Q: A site on this bacterial DUF4440 domain-containing protein mixes oily side chains, which favor burial, with charged ones, which resist losing their water. How can a nanobody suit both?

The target: MNESSSAFQQIVDAYRAAVLAKDIEAFVALYHDDVHVFDMWGAISLRGSAAWRAMAADWFGSLGSETVVVDAVQVESTQAADLAFGHALLTFTARASDGTVLRSLVNRVTMGLRREDGIWRVVHQHTSAPIEPGSLKAILQPAG

The starting nanobody: EVQLVESGGGLVQAGGSLRLSCVASGIPSFEGSNAWYRQPPGNERDWVATILMFFTSKADSVKGRFTVSRDNAKNTLYLQMNSLEPEDTATYYCWDDDNKIWGQGTLVTVSS

Here is the predicted structure of the unmutated complex.
Amino acid sequence: MNESSSAFQQIVDAYRAAVLAKDIEAFVALYHDDVHVFDMWGAISLRGSAAWRAMAADWFGSLGSETVVVDAVQVESTQAADLAFGHALLTFTARASDGTVLRSLVNRVTMGLRREDGIWRVVHQHTSAPIEPGSLKAILQPAG
Amino acid sequence: EVQLVESGGGLVQAGGSLRLSCVASGIPSFEGSNAWYRQPPGNERDWVATILMFFTSKADSVKGRFTVSRDNAKNTLYLQMNSLEPEDTATYYCWDDDNKIWGQGTLVTVSS
């Protein structure tokens, strides 16, 4: 049985680790300098690692002593030699320092990846939540 | 009843720092959208910063200087204010969007 993981799975694993550690440099290092992000929050898009670094700094800085665990399910990807894309459902769980769960949210992520000099990086990331048609509110806690 | 109580205001010299706190009572925790606003003397209340579940935003005038955070275990919202300027002089208010309530305010005075 082949134990190596796909490029997308490796990125998701590194993403989880960087978020858990609140490590801005490890987080941004997953992304190409010219990354284009359609993030579900805030602006219509973010372009470039400088803007994405600013987002990560604000996010991690807002957490105080809390940590965030990211779990991925329904992980699927397509991989060629130097290009890949994948998608998943990500659950973000914020925990207090004693491990108590404070809040959680689910989004859908899609990433486009490119390999350069043997290194896979995210060139595009898109996150979303479905919108409830009647209320026009995002569904952040989908039923099981 | 739900109450929000701000603290940490005071007099500080320009370039200094202050940390404001807003403690909530009568609710189990801050859960939704929470914000800081400020009202300069003789002016309207201006938005400063907002924190949601996994997102924050702040006014351009405070970018790089102010940071909003929450500690749900302590039921407390924070505003860290660095590199304070005289223009930051205001009464700072905590806002809870879920319950549509304001705190009583805490005065920050920045001297030149």
């Amino acid at each position: 049985m082949n134990e190596s993981s796909s490029a997308f799975q490796q990125i998701v694993d590194a993403y989880r680790a960087a978020v858990l550690a609140k490590d801005i440099e490890a987080f941004v290092a997953l992304y190409h300098d010219d990354v284009h992000v359609f993030d579900m929050w805030g602006a219509i898009s973010l372009r470039g690692s400088a803007a994405w670094r600013a987002m990560a700094a604000d996010w991690f800085g807002s957490l105080g002593s809390e940590t965030v665990v990211v779990d991925a399910v329904q992980v699927e990807s397509t991989q060629a030699a130097d290009l890949a894309f994948g998608h998943a459902l990500l659950t973000f769980t914020a925990r207090a320092s004693d491990g108590t769960v404070l809040r959680s949210l689910v989004n859908r992520v899609t990433m486009g990846l490119r390999r350069e000099d043997g290194i896979w990086r995210v060139v595009h990331q898109h996150t979303s939540a479905p919108i409830e048609p009647g209320s026009l509110k995002a569904i952040l806690q989908p039923a099981g | 009843e739900v109450q929000l109580v701000e603290s940490g205001g005071g007099l500080v010299q320009a370039g200094g720092s202050l940390r404001l706190s807003c403690v909530a009572s009568g609710i189990p925790s801050f859960e939704g959208s929470n914000a800081w606003y400020r009202q300069p003397p003789g002016n309207e209340r201006d938005w400063v910063a907002t924190i949601l579940m996994f997102f924050t935003s702040k006014a351009d005038s405070v970018k790089g200087r102010f940071t909003v955070s929450r500690d749900n275990a302590k039921n407390t919202l924070y505003l860290q204010m660095n590199s304070l300027e005289p223009e930051d002089t205001a009464t700072y208010y905590c806002w809870d969007d879920d319950n549509k309530i304001w705190g009583q305010g805490t005065l920050v005075t920045v001297s030149s």

A: We can compare each mutant with the incumbent, the best design so far. All structures and outcomes here are computed, not measured. Numbering runs sequentially along each chain, without an antibody scheme.

Q: In the binder's CDR2, Phe54 lies against target Val68, Phe92, Ala94 and Arg103 through Leu105, while Lys58 forms a salt bridge with target Asp58. With F54Y+K58H, would predicted binding get stronger?

A: No, it would weaken greatly, and the mutant cannot be placed reliably. Burying a hydroxyl or losing the positive charge could each be responsible.

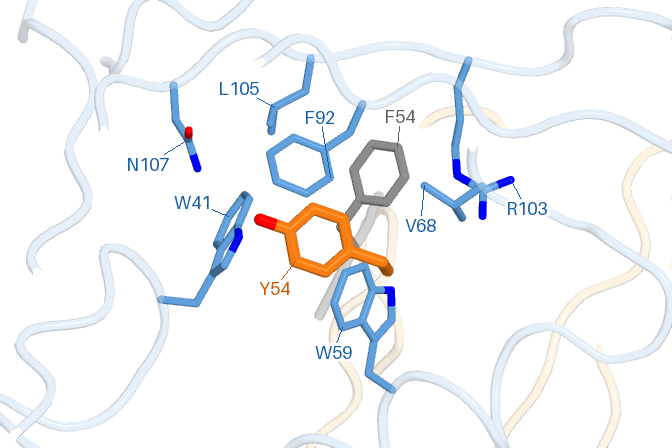
F54Y is laid onto the earlier pose near target Val68, Phe92 and Leu105, with the old side chain gray, the new one orange and target residues blue. In every panel, a dashed line is a polar contact in that particular model; the discussion ignores those that don't recur across predictions.

Q: Binder Met53 touches target Arg103 and Leu105, with a backbone hydrogen bond to that arginine. Is M53I something I'd regret ordering?

A: Probably; predicted binding gets far worse, with no dependable arrangement. Isoleucine branches close to the backbone, which may crowd the target strand.

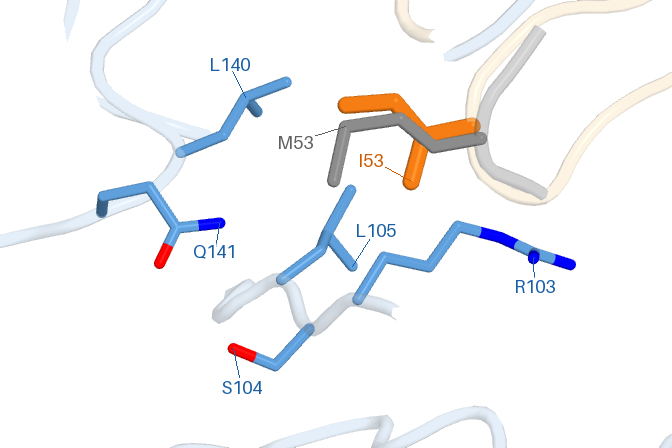
M53I is shown with target Arg103, Ser104 and Leu105.

Q: In CDR2, Ile51 grazes target Ser62, and Thr56 grazes target Asp58 and Ser62. Would I51L+T56V help or hurt?

A: Help greatly, the predictions say, making this the incumbent. Leu51 remains peripheral, Val56 rests against target Asp58, and binder Phe54 gains contact with target Trp59 and Thr93. The loop may be seated better, though neither substitution can take sole credit.

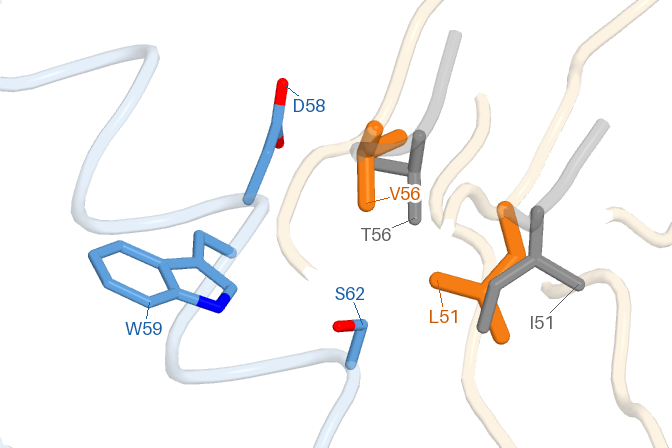
I51L+T56V is shown with target Asp58, Trp59 and Ser62.

Q: Binder Phe54 now also has a backbone hydrogen bond with target Trp59, and its neighbor Phe55 meets target Trp41 and Met55. If the binder carried F54M+F55P, would modelled binding strengthen?

A: No, it would fall sharply, leaving the placement uncertain. Two aromatic rings disappear and proline restricts the backbone, so both fit and loop shape may suffer.

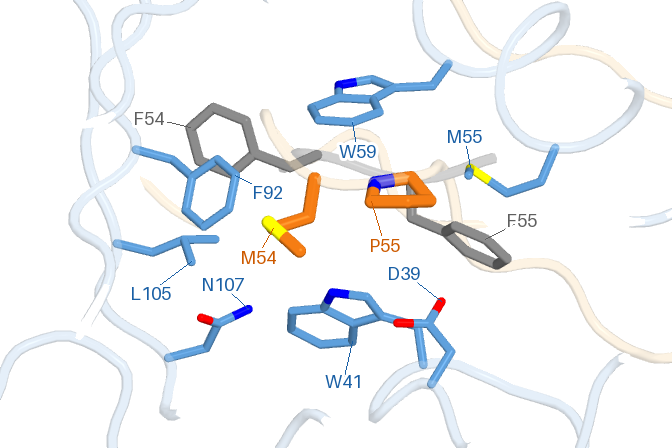
F54M+F55P is shown with target Trp41, Met55, Trp59 and Phe92.

Q: Leu52 in CDR2 leans on target Trp41. Would I regret ordering L52G?

A: No, it improves predicted binding and joins the incumbent. Gly52 has no lasting contact with the target, so contacts don't explain the gain. Glycine's backbone freedom may let the loop settle more comfortably.

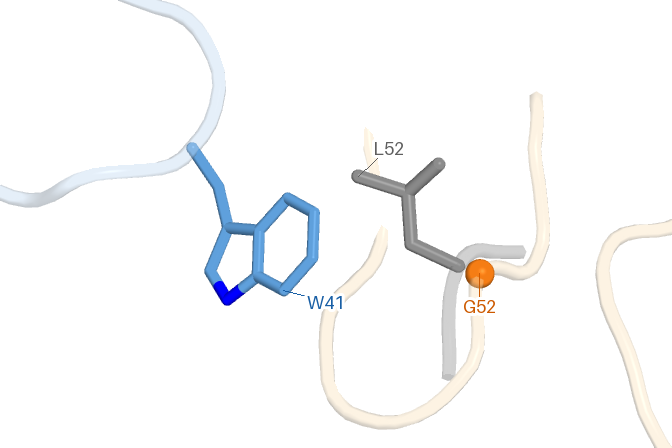
L52G is shown with target Trp41.

Q: Binder Phe54 still nestles among target Trp59, Val68 and Phe92, and binder Phe55 touches target Trp41. Would F54Y+F55Q help or hurt the interaction?

A: Hurt badly, by prediction, and no trustworthy complex emerges. Both mutants containing Tyr54 fare alike, suggesting that its hydroxyl is unwelcome in this oily pocket, but each carries another substitution.

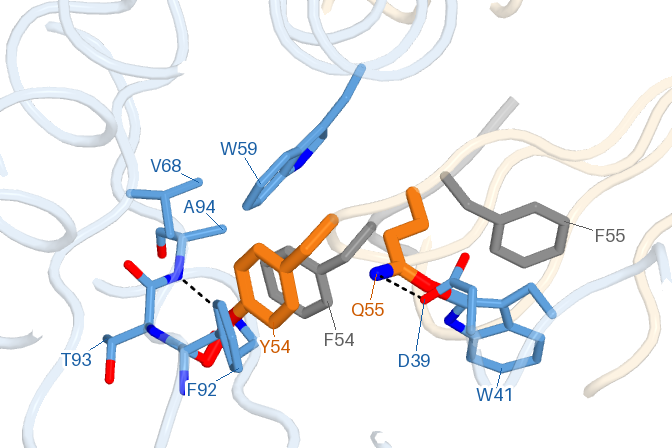
F54Y+F55Q is shown with target Trp41, Trp59, Val68 and Phe92.

Q: In CDR1, Glu31 brushes target Leu102 and Arg103, while Ser33 has no consistent partner on the target. Would E31G+S33G make computed binding stronger?

A: Yes, it would, and both substitutions enter the incumbent. Gly31 only skims target Arg103 and Gly33 still has no stable contact. The benefit may be indirect, perhaps through extra room or flexibility beside CDR2.

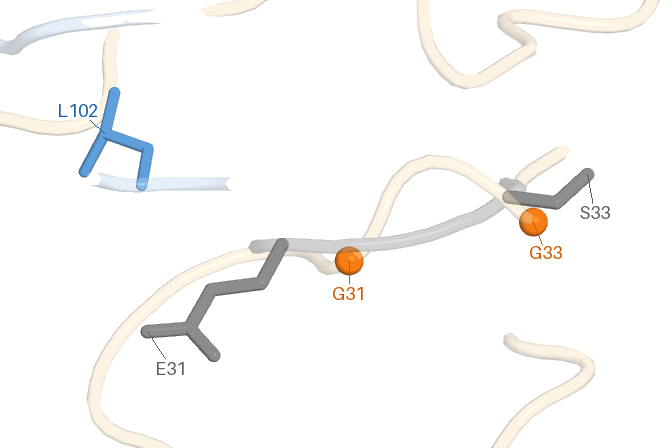
E31G+S33G is shown with target Leu102.

Q: Binder Met53 now lies along target Arg103, Ser104 and Leu105. Is M53L an order I'd regret?

A: Probably; binding is expected to worsen. Leu53 keeps the backbone hydrogen bond and touches target Arg103 and Leu105, but loses Ser104. Methionine's longer, unbranched chain seems to follow this strand better.

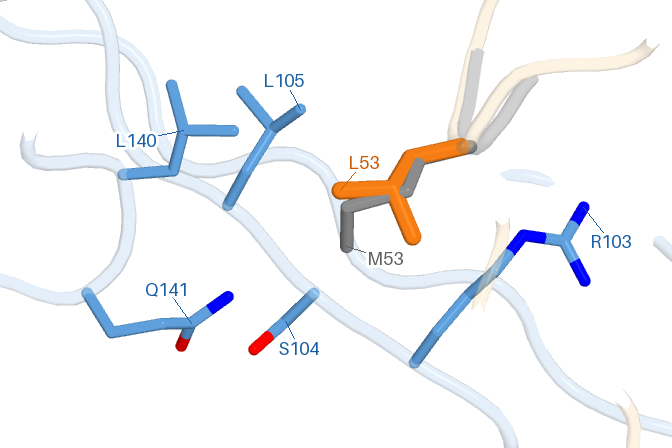
M53L is shown with target Arg103, Ser104 and Leu105.

Q: Binder Gly31 just reaches target Arg103, and binder Gly32 makes no regular contact. Does G31R+G32A help or hurt?

A: It hurts predicted binding. Neither new residue adds a contact, while binder Phe54 loses its hydrogen bond with target Trp59 and framework Asn72 leaves target Leu102. Added bulk or stiffness in CDR1 may shift the wider interface.

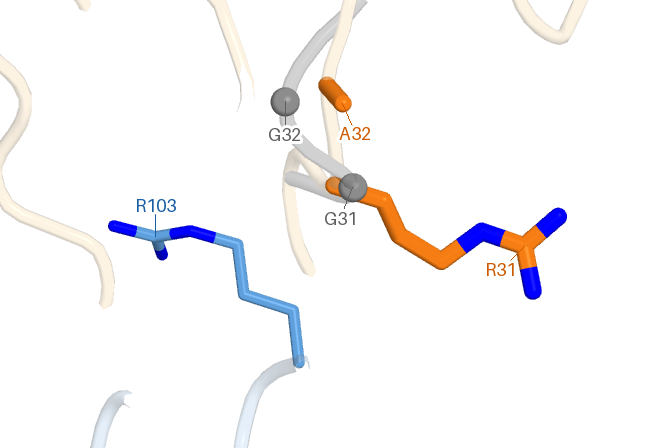
G31R+G32A is shown with target Arg103.

Q: With binder Met53 along the target strand and binder Phe55 against target Trp41, would M53L+F55Y strengthen predicted binding?

A: No, it would weaken instead. Tyr55 keeps the contact with target Trp41, but Leu53 again misses target Ser104. Since M53L is unfavorable alone, the tyrosine need not be at fault.

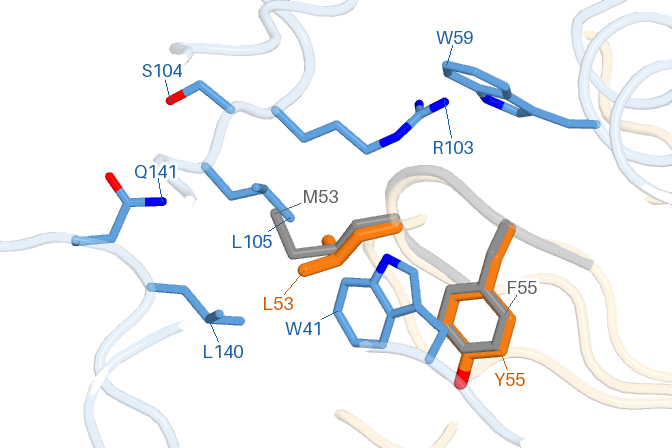
M53L+F55Y is shown with target Trp41, Arg103, Ser104 and Leu105.

Q: Would I be sorry to order M53Y, which puts a ring where the binder's methionine spans target Arg103 through Leu105?

A: Probably; modelled binding gets worse. The backbone hydrogen bond survives, but Tyr53 rests only against target Leu105. A rigid ring presumably cannot follow the strand as methionine does.

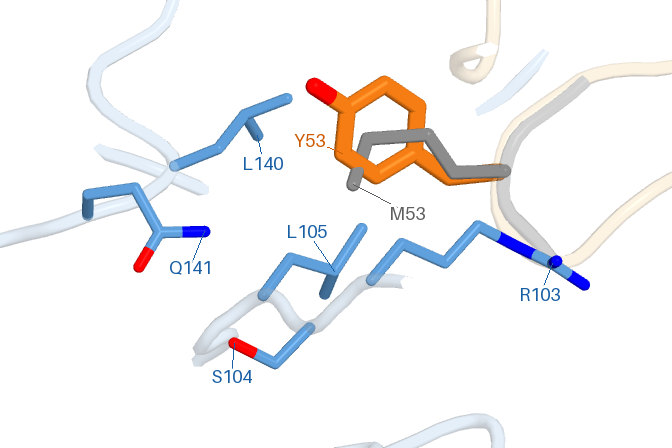
M53Y is shown with target Arg103, Ser104 and Leu105.

Q: Binder Met53 touches the positively charged target Arg103. Would M53E, with its negative charge, help or hurt?

A: Hurt, according to the predictions. Glu53 keeps the hydrogen bond and contact with target Arg103, but forms no salt bridge and loses Ser104 and Leu105. It likely pays for shedding water without getting enough back.

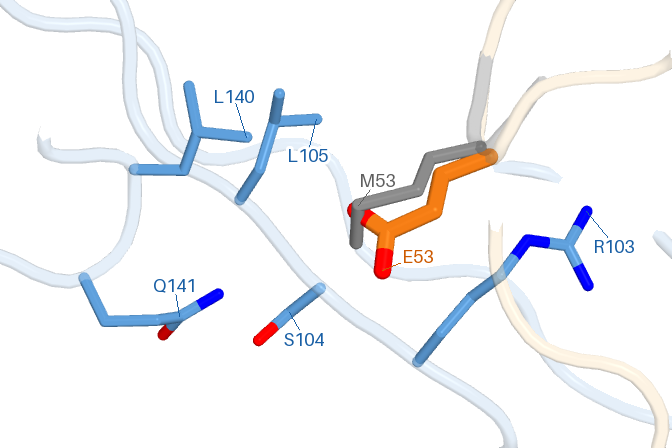
M53E is shown with target Arg103, Ser104 and Leu105.

Q: Ser29 in CDR1 lightly touches target Leu102, and binder Phe55 sits against target Trp41. If the binder carried S29T+F55L, would it be expected to bind more strongly?

A: No, more weakly. Thr29 and Leu55 keep the same partners, so the contacts leave this unexplained. A flat ring may suit tryptophan better than leucine does, though threonine could also contribute.

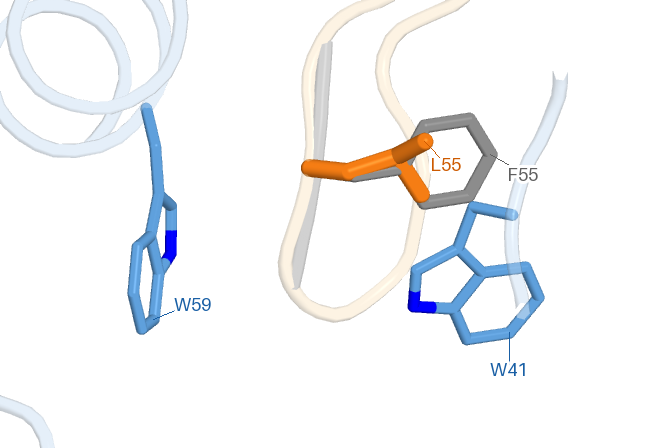
F55L is shown with target Trp41 and Trp59.

Q: S29D+F54W changes that same peripheral serine, along with the binder phenylalanine lodged among target Trp59, Val68 and Phe92. Would I regret it?

A: Probably; predicted binding drops steeply. Asp29 has no persistent contact. Trp54 reaches target Trp41 but loses Trp59, hydrogen bond included, and binder Met53 loses target Ser104 and Leu105. The larger ring plausibly displaces the loop, although its effect isn't isolated.

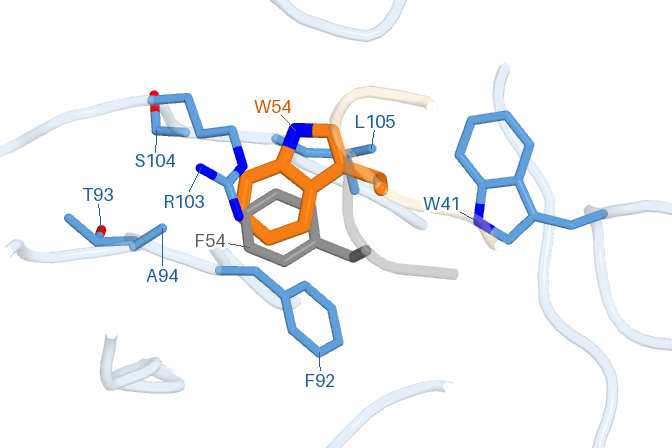
F54W is shown with target Trp41, Phe92, Arg103 and Leu105.

Q: Binder Gly31 scarcely meets target Arg103, while binder Met53 covers it along with target Ser104 and Leu105. Would G31I+M53L help or hurt?

A: Hurt, in the computed comparison. Ile31 gains a backbone hydrogen bond with target Arg103, and Leu53 keeps its own but loses Ser104 and Leu105. The extra bond apparently cannot repay the poorer fit.

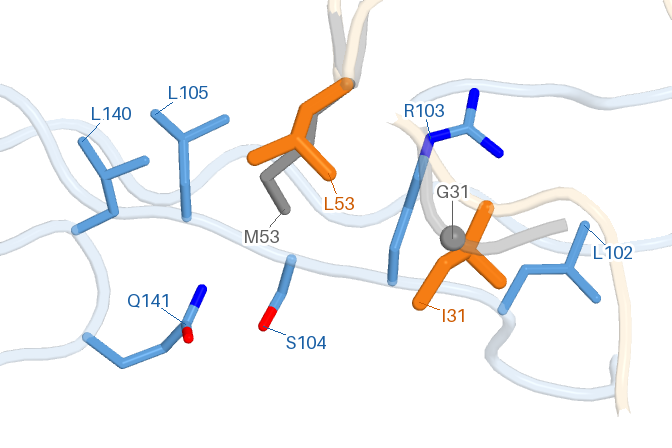
G31I+M53L is shown with target Leu102, Arg103, Ser104 and Leu105.

Q: Which design comes out best overall?

A: The incumbent carrying E31G+S33G+I51L+L52G+T56V. It is predicted to bind far better than the starting nanobody, with a confidently modelled interface.

Its sequence: EVQLVESGGGLVQAGGSLRLSCVASGIPSFGGGNAWYRQPPGNERDWVATLGMFFVSKADSVKGRFTVSRDNAKNTLYLQMNSLEPEDTATYYCWDDDNKIWGQGTLVTVSS

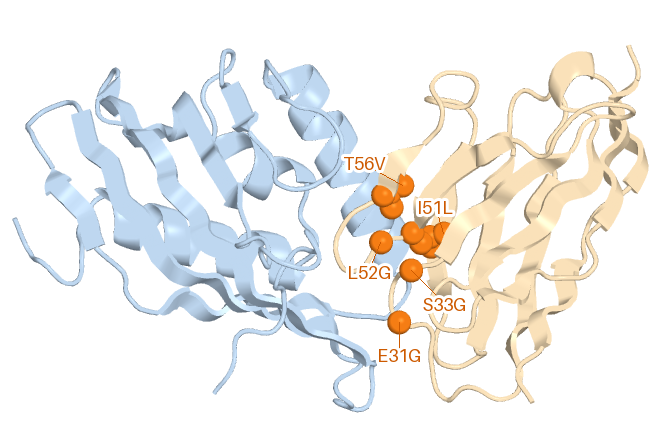
The whole final complex shows the target in pale blue and the binder in pale orange, with side chains that differ from the start as orange spheres.

Q: What does this target want from a binder?

A: The predictions favor a hydrophobic CDR2: flexible Met53 along target Arg103 through Leu105, Phe54 among target Trp59, Val68 and Phe92, and Phe55 against target Trp41. The evidence is cleanest for methionine, since the phenylalanines change only alongside other substitutions.

Around that core, binder Val56 touches target Asp58, and binder Lys58 pairs with its charge. In the framework, Ser69 and Arg70 meet target Ser62, while Arg70 forms a salt bridge and Asn72 a hydrogen bond with target Glu66, though no mutant probes these framework roles.

The predictions also favor glycine at binder position 52, glycines at 31 and 33 together, and Leu51 with Val56. They argue against the bulkier CDR1 combinations, against branched, aromatic or acidic replacements for Met53, and, more tentatively, against changing the size or polarity of Phe54.